Edits to an antibody Fv against a Bosea demethylmenaquinone methyltransferase

The target was demethylmenaquinone methyltransferase from Bosea, or possibly one domain of it. The site combined several loops with short stretches of strand and helix, and mixed charged and nonpolar side chains.

Target sequence: MMPKDPAAEIKPATTLELCAMFGPYARVLPPLFDYTAAKTFVGPASILKVSGGRERLNLALLKHCADHVVIIDGRHLAPFGIVGPTEVASAVTGKCRALLVFGSVFDVGKLAKEKILPVHALDNGPHVLRDEGGKVEAAYLDCAAGLITHDFYITGDADGIVAVRQEQMQAHFPVR

Starting Fv: VH: QVQLQESGPGLVKPSQTLSLTCSFSGFSSTKGYVALGWIRQPSGKGLEWLAYIDTFNIPLYNPSLKSRLTISKDTSKNQVSLKITSVTAADTAVYFCARRGDVEIDYWGQGTLVTVSS VL: DIQMTQSTSSLSASVGDRVTITCRASQRINSYLAWYQQKPGKAVKLLIYYADDLESGVPSRFSGSGSGTDYTLTISSLQQEDFATYFCQQHYRSPYTFGQGTKLEIK

Structure prediction before any mutation:
């Protein structure tokens, strides 16, 4: 039985264990580079699509993503970095569990010093998306692993990142 | 232009199977994230989510009713169907077809009344 | 299951009034909340999603707010066409439950 709060702690399985247990229902996300000192994470997904600027992303990370693994889709904004130290600080303050950036990050020397928040991204570079304005929408991720929605739990470790639907996790990992 | 049209039997006898069909148009049910499903409202009461079926034909059921529900989608006919077995008077309601996006129901049908009576 | 409670089942107001309707979740839902408007003879209409995002085509007098477990729908200046029943729904976790509804009536 799952806890009453869907974001409450689940005893973590490794990505290897999840793939063995769930077979084709374990969705392995595309490879992302690891940019911080924090290494493992697990939690329900929040999925945000970013356009235009970083201001609205910072607000969403502060207000709407507590205790979630946040997937940020900004692939259409390449080569502009959408996550840097400010966004990481917003996510830490907002109690996000990890950032998975389908897009570019910047200022990676500073990101490497982050000890609380795992940050993974497609790539990095010195082009920076403007900080004012923008738009953020709750979304889904359409990727090689299929459609990932907020109904998924996301687990990450050194072997990769795996998504499993929350109801399947509940059936196999009763908490307490 | 998105359209959802429910079709149902109107009257069903207790213990029988209730079958509903929703015809949809104006969008793809196989591209992007789109779930189609059913919500019901008993007379003078609140709304109850019953089931969704997603782009990949993976169903999701309300656990309290799961043993009695079957949802299916026919993409060639642009139809989504719901069956409810072993109906009782408690299943009398207006039944709505719904399209779910990421975090919302963005289109509802007009609803079809189904009455369970001897 | 996450229970959604709209503590007020009926609310009377006049055109021009500011109206707030509240919705409380039995546990946090991280802003995965939508508001709907239901009128007799019309299709149910989405107003607000993700707690505070206004659906396209919905008048700006409608707004949403809240976080965690407590959410509100506000109509800043009530119009004649706003008399309807309003439902909240959480989309955070199955089953995707609705509040009981709040009927907004003309005074």
């Amino acid at each position: 039985m799952m806890p009453k709060d869907p974001a409450a702690e689940i005893k973590p399985a490794t990505t290897l264990e999840l793939c063995a247990m769930f077979g084709p229902y374990a969705r392995v996300l595309p490879p992302l580079f690891d940019y911080t000192a924090a290494k493992t994470f697990v939690g329900p997904a929040s999925i945000l699509k970013v356009s235009g600027g970083r201001e609205r992303l910072n607000l969403a990370l502060l207000k709407h993503c507590a205790d979630h693994v946040v997937i940020i889709d900004g692939r259409h904004l390449a080569p502009f970095g959408i996550v840097g130290p400010t966004e990481v600080a917003s996510a830490v303050t907002g109690k996000c569990r990890a950032l998975l950036v389908f897009g570019s990050v910047f200022d990676v020397g500073k990101l490497a010093k982050e000890k609380i928040l795992p940050v993974h991204a497609l790539d990095n570079g010195p082009h920076v998306l403007r900080d004012e304005g923008g738009k953020v929408e709750a979304a889904y991720l359409d990727c090689a692993a299929g459609l990932i929605t907020h109904d998924f739990y996301i687990t990450g470790d050194a072997d990769g990142i795996v998504a499993v639907r929350q109801e399947q996790m509940q059936a196999h990992f009763p908490v307490r | 232009q998105v359209q959802l049209q429910e079709s149902g039997p109107g009257l069903v006898k207790p213990s029988q199977t209730l079958s509903l069909t929703c015809s949809f148009s104006g969008f793809s049910s196989t591209k992007g994230y789109v779930a189609l499903g059913w919500i019901r409202q008993p007379s003078g009461k609140g709304l109850e989510w019953l089931a969704y079926i997603d782009t990949f034909n993976i169903p999701l059921y309300n656990p309290s009713l799961k043993s009695r529900l079957t949802i299916s989608k026919d993409t060639s006919k642009n139809q989504v169907s719901l069956k409810i077995t072993s109906v009782t008077a408690a299943d009398t309601a207006v039944y709505f077809c719904a399209r779910r996006g990421d975090v919302e129901i963005d289109y509802w049908g007009q609803g079809t009344l189904v009455t369970v009576s001897s | 299951d996450i229970q959604m409670t709209q503590s007020t089942s009926s609310l009377s107001a006049s055109v021009g009034d500011r109206v707030t309707i509240t919705c409380r979740a039995s546990q946090r839902i991280n802003s995965y909340l939508a508001w709907y408007q239901q009128k007799p003879g019309k299709a149910v209409k989405l107003l607000i999603y993700y707690a505070d995002d206004l659906e396209s085509g919905v008048p700006s007098r409608f707004s949403g707010s809240g976080s965690g477990t407590d959410y509100t729908l506000t109509i800043s200046s009530l119009q004649q066409e706003d008399f309807a029943t309003y439902f909240c729904q959480q989309h955070y976790r199955s089953p995707y439950t609705f509040g009981q509804g709040t009927k907004l009536e003309i005074k």

Structures and effects alike were determined by computation, not by experiment. Binder residues carry H: for the heavy chain or L: for the light chain, and unprefixed residues belong to the target, so H64 is a target histidine. Numbering runs sequentially along each chain, without an antibody scheme.

At the start, CDR-H1 lay against Y140, L147 and T149, CDR-H2 faced L147, R165 and E167, and CDR-H3 reached A138, H150 and D151. The light chain mainly covered the stretch from H64 to H68, along with H150 and D151. Each round was compared with the parent sequence, meaning the best design up to that point.

Round 1 changed I to Y at position H:58 in CDR-H2, and the predicted outcome was improved engagement of the target. Isoleucine had made no lasting contact, whereas tyrosine rested against R165 and E167 and hydrogen-bonded to the latter. Its longer reach and polar tip probably suited this charged patch. H:K66 also gained a salt bridge to E167. The edit was kept.

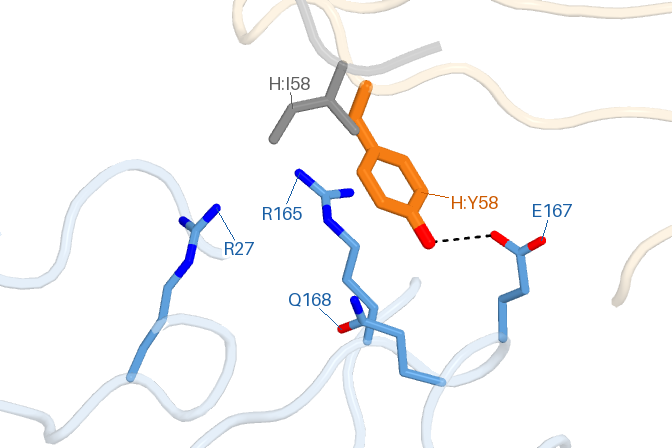
I to Y at position H:58, with the old side chain gray, the new one orange, and target residues R27, R165, E167 and Q168 blue. Each close-up shows one of several predicted models, with close polar atoms joined by dashes; the text goes by what most predictions agree on, which may be fewer bonds.

Round 2 combined F to E at position H:56 in CDR-H2 with H to N at position L:91 in CDR-L3; predicted binding improved greatly. Phenylalanine had leaned on L147, while glutamate formed salt bridges with R27 and R165, and neighbouring H:T55 now met L147. L:91 retained its backbone hydrogen bond to H150. Charge pairing was a plausible explanation, though neither edit was tested alone. Both were carried forward.

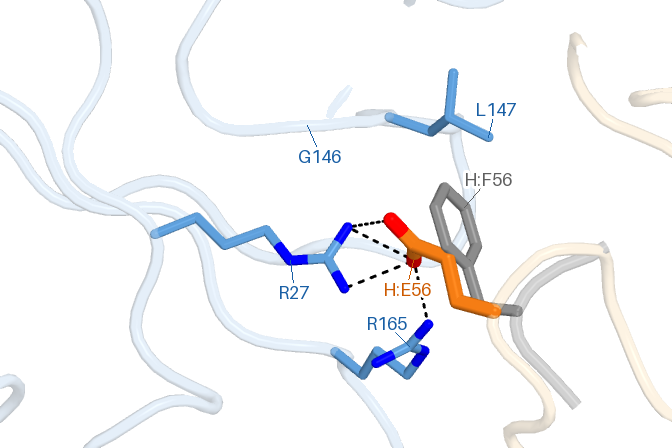
F to E at position H:56, near R27, G146, L147 and R165.

In round 3, with Y to T at position H:58, the modelled association was weaker than in the parent sequence. Tyrosine by now lay against Y25, R165 and Q168 and hydrogen-bonded to E167. Threonine touched only R165, apparently too short to span the patch. Tyrosine stayed.

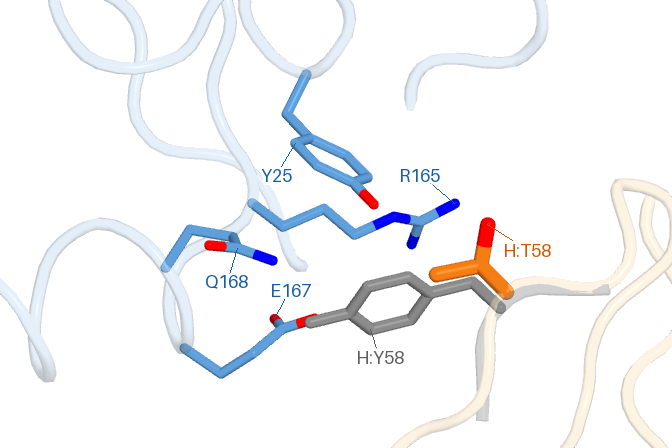
Y to T at position H:58, with Y25, R165, E167 and Q168.

Round 4, Y to D at position H:58, was predicted to make a far poorer binder. Aspartate formed salt bridges with R27 and R165 but gave up Y25, E167 and Q168. Another acid beside H:D54 and H:E56 seemingly could not replace the ring's broad contact, and the edit was dropped.

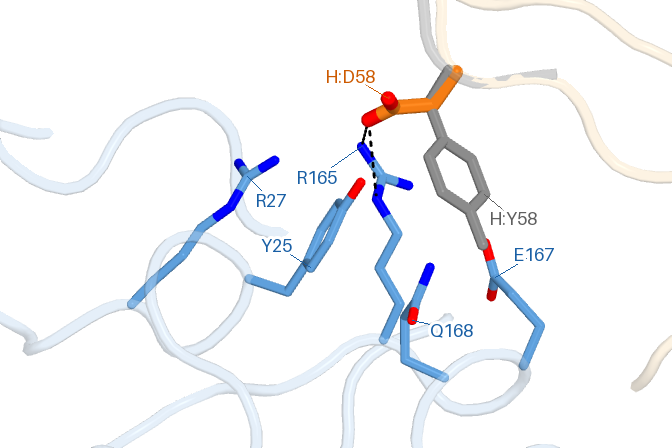
Y to D at position H:58, among Y25, R27, R165, E167 and Q168.

The round 5 variant, Y to S at position L:96 in CDR-L3, was computed to bind less tightly. Tyrosine had hydrogen-bonded to D151, while serine held no stable contact, probably because its hydroxyl fell short. L:Y92 also lost touch with P6. The parent sequence stood.

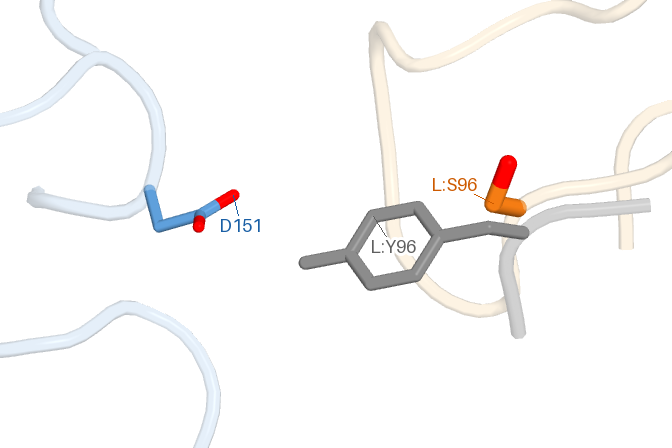
Y to S at position L:96, beside D151.

In round 6, S to D at position L:31 in CDR-L1 was expected to leave binding about as it was. Both small polar residues hydrogen-bonded to H64, although aspartate lost serine's packing there. Elsewhere, new hydrogen bonds to L147 and Y140 may have offset lost contacts with H150, A138 and A66. Serine was retained.

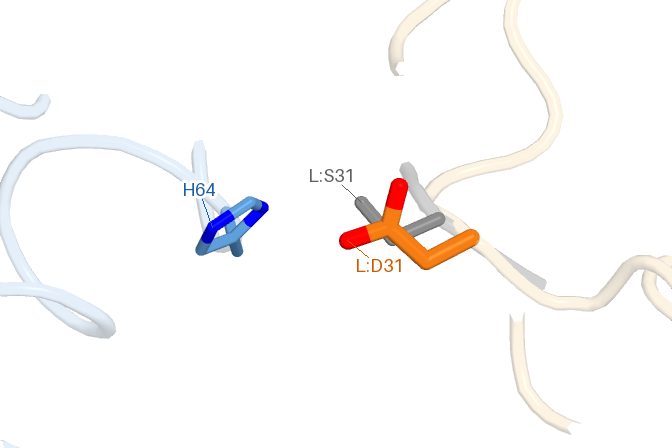
S to D at position L:31, beside H64.

Round 7 paired R to S at position H:100 in CDR-H3 with Y to S at position L:92 in CDR-L3, and the predicted result was better engagement. The arginine's salt bridge to D151 disappeared, as did the tyrosine's contacts with P6 and H68, and neither serine made much contact. However, H:E56 and H:D102 gained hydrogen bonds to the backbones of L147 and Y140, respectively, with H:D102 releasing H150. Smaller side chains may have let the surrounding loops settle. Both edits entered the parent sequence.

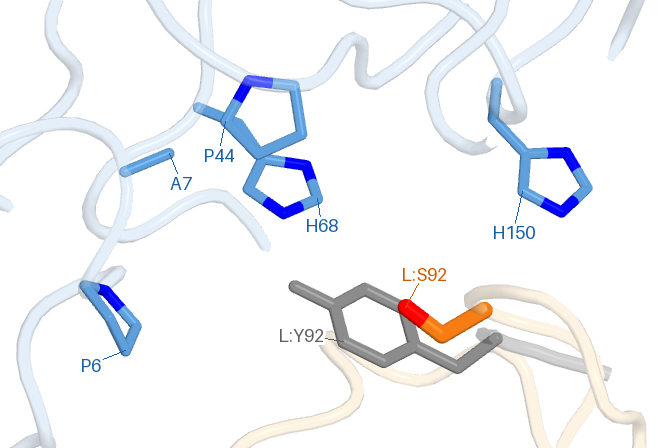
Y to S at position L:92, near P6, H68 and H150.

Round 8 introduced G to E at position H:32 in CDR-H1 and S to Y at position L:92; modelled binding deteriorated. Glutamate, like glycine, only grazed Y140 and L147. The restored tyrosine regained its hydrogen bond and packing with H68, while L:R28 lost A66. These contacts did not clearly explain the decline, and neither edit was kept.

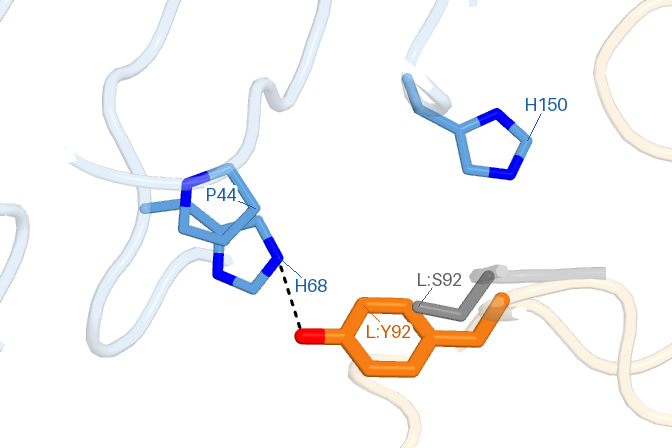
S to Y at position L:92, near P44, H68 and H150.

With N to E at position L:91 in round 9, the computed hold on the target was weaker. The backbone hydrogen bond to H150 persisted and nothing else shifted, so the contacts offered no explanation. Asparagine stayed.

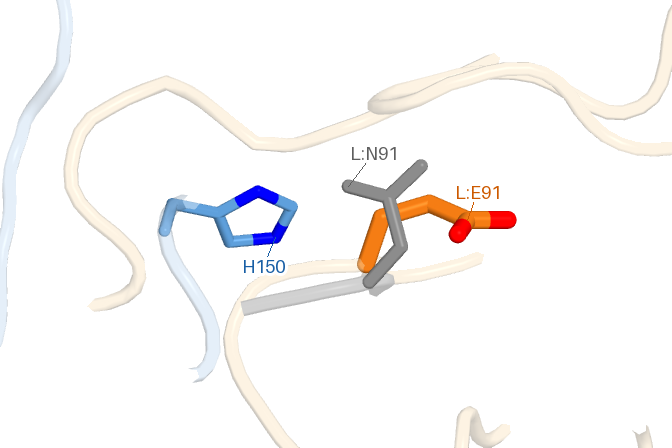
N to E at position L:91, beside H150.

Round 10, G to R at position H:32 with R to H at position L:93 in CDR-L3, was predicted to give a much poorer binder. The new arginine lay against Y140 and paired with D142, but H:Y33 lost its backbone hydrogen bond to Y140 and its packing with Y140 and L147. L:93 was marginal to the interface either way. Disturbing H:Y33 may have cost more than the new contacts supplied. Both edits were discarded.

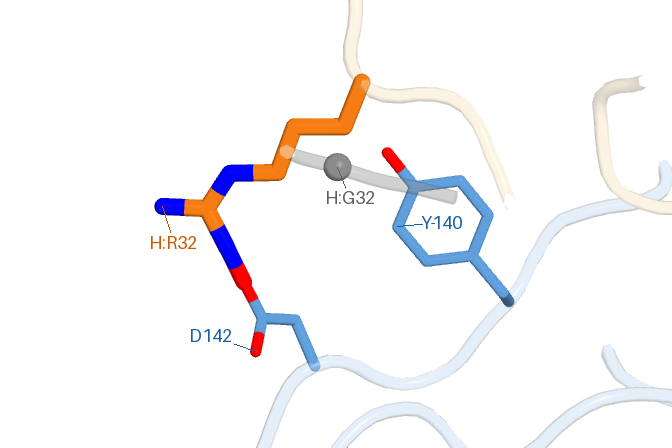
G to R at position H:32, with Y140 and D142.

The round 11 variant, Y to D at position H:58 plus N to H at position L:30 in CDR-L1, was modelled as binding far less tightly. Aspartate traded the tyrosine's contacts for a salt bridge to R165, while H:E56 lost its own, suggesting competition between the acids. Histidine at L:30 kept A66 and H68 but lost H64. Given round 4, the aspartate might have sufficed for the decline, leaving the histidine's effect unknown. Neither was adopted.

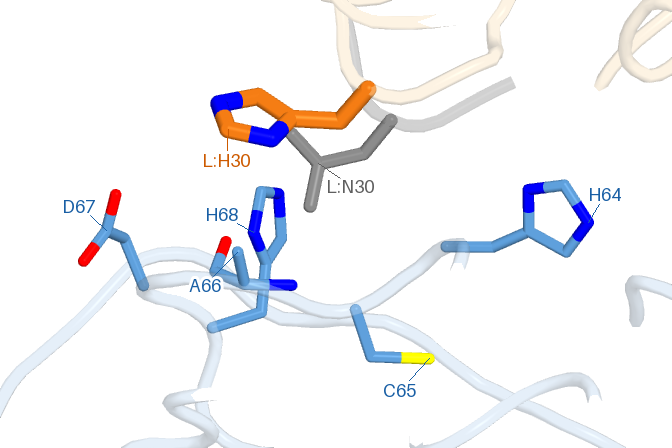
N to H at position L:30, along target residues H64 to H68.

In round 12, Y to V at position H:58 and R to N at position L:28 in CDR-L1 were expected to weaken binding sharply. Valine reached only R165. Asparagine lacked the arginine's salt bridge to D67 and merely brushed A66. Both chains thus lost contacts, so the cost could not be assigned to either edit. The parent sequence remained.

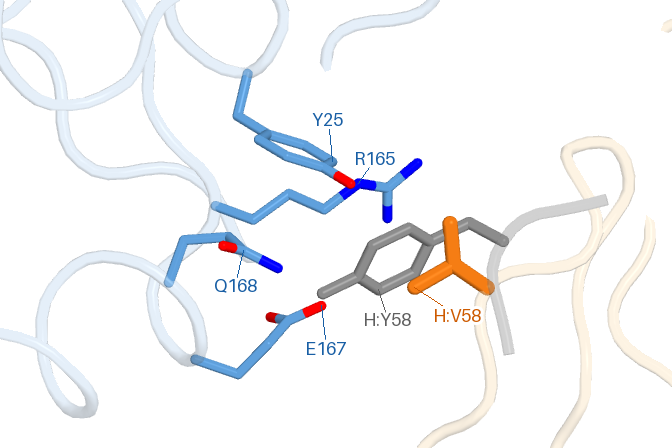
Y to V at position H:58, facing Y25, R165, E167 and Q168.

Round 13 joined R to Y at position L:28 with Y to R at position L:50 in CDR-L2, and the computed outcome was a large loss of engagement. L:28 left A66 and D67 for P3 and P6, while L:50 exchanged packing against A138 for a hydrogen bond to S46. H:D102 also shifted from Y140 toward T149 and H150. The missing charge pair with D67 may have contributed. Both edits were set aside.

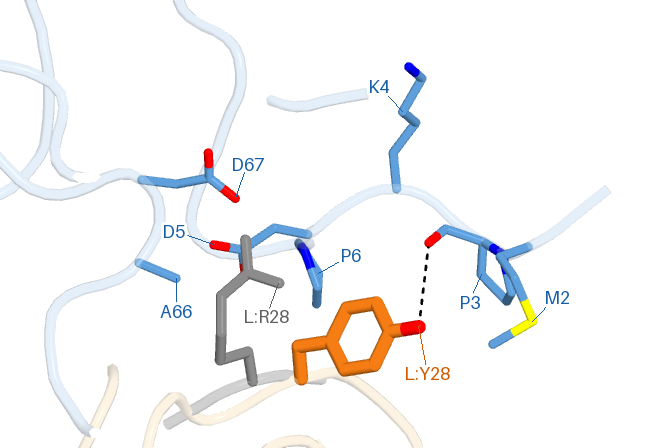
R to Y at position L:28, with P3, P6, A66 and D67.

Round 14 made Y to I at position H:58 and Y to A at position L:32 in CDR-L1; predicted binding deteriorated severely. The variant could not be placed reliably on the target, so its contacts were unknown. In the parent sequence, L:Y32 had hydrogen-bonded to the I47 backbone and rested on H150, so removing both rings plausibly cost each chain a support. The tyrosines stayed.

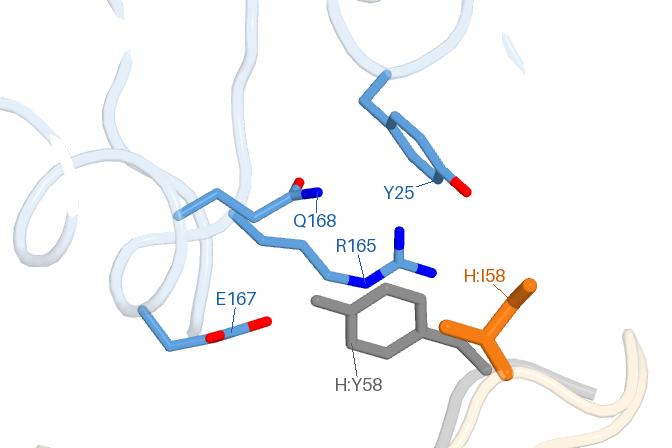
Y to I at position H:58, laid onto the parent sequence's pose beside Y25, R165, E167 and Q168.

In round 15, with Y to K at position H:58, the modelled association was far weaker. Lysine held none of the tyrosine's contacts, H:E56 lost its bonds to R165 and L147, and H:Y33 came away from L147. A positive charge near R27 and R165 was probably repelled, and the edit was dropped.

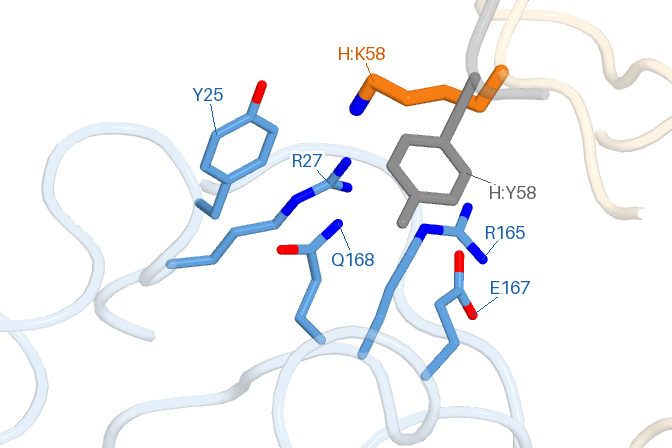
Y to K at position H:58, among Y25, R27, R165, E167 and Q168.

Round 16, Y to W at position H:33 in CDR-H1 with D to T at position H:102 in CDR-H3, was predicted to leave binding essentially unchanged. Tryptophan preserved the backbone hydrogen bond to Y140 and the packing with Y140, L147 and T149. Threonine lost aspartate's hydrogen bond to Y140 and its contact with A139, but lay against Y140 and T149. Similar coverage probably explained the tie, and the parent sequence was retained.

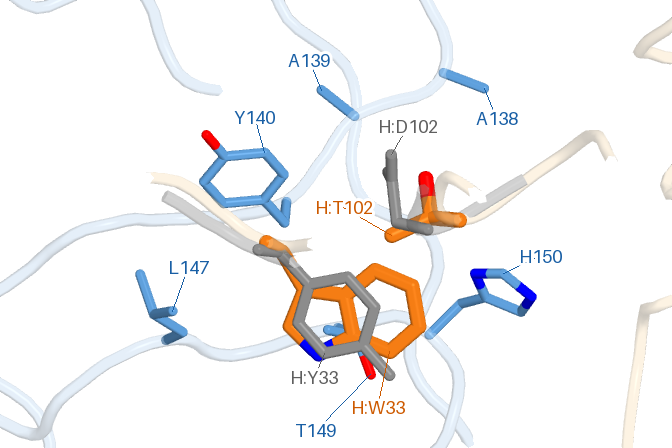
Y to W at position H:33 and D to T at position H:102, near A139, Y140, L147 and T149.

The best design overall was that of round 7, predicted to bind far better than the start. It carried H:E56, H:Y58, H:S100, L:N91 and L:S92.

Final Fv: VH: QVQLQESGPGLVKPSQTLSLTCSFSGFSSTKGYVALGWIRQPSGKGLEWLAYIDTENYPLYNPSLKSRLTISKDTSKNQVSLKITSVTAADTAVYFCARSGDVEIDYWGQGTLVTVSS VL: DIQMTQSTSSLSASVGDRVTITCRASQRINSYLAWYQQKPGKAVKLLIYYADDLESGVPSRFSGSGSGTDYTLTISSLQQEDFATYFCQQNSRSPYTFGQGTKLEIK

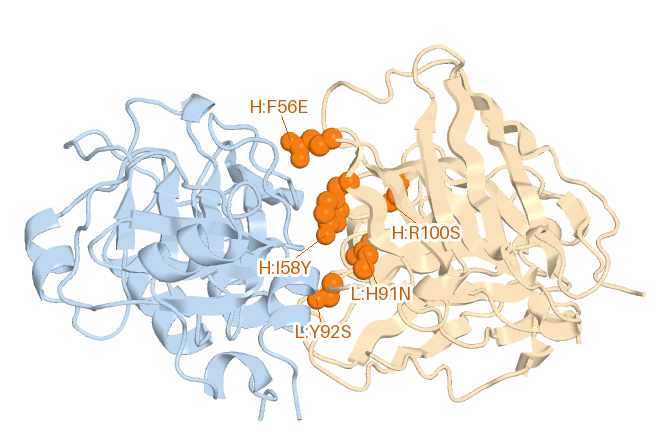
The whole final complex, with the target pale blue, the binder pale orange and side chains differing from the start as orange spheres.

For this target, the predictions most clearly favoured tyrosine at H:58, spanning Y25, R165 and Q168 and hydrogen-bonding to E167. Isoleucine, threonine, aspartate and lysine each fared worse in direct comparisons. Single edits also supported tyrosine over serine at L:96, opposite D151, and asparagine over glutamate at L:91, while L:31 accepted serine or aspartate.

Less certainly, because the evidence came from paired edits, the predictions favoured glutamate at H:56 facing R27 and R165, an aromatic ring at H:33 against Y140 and L147, arginine at L:28 opposite D67, tyrosines at L:32 and L:50, and small residues at H:100 and L:92. They argued against large charged side chains in place of glycine at H:32, and against gaining a salt bridge at the expense of an aromatic ring already well seated on the target.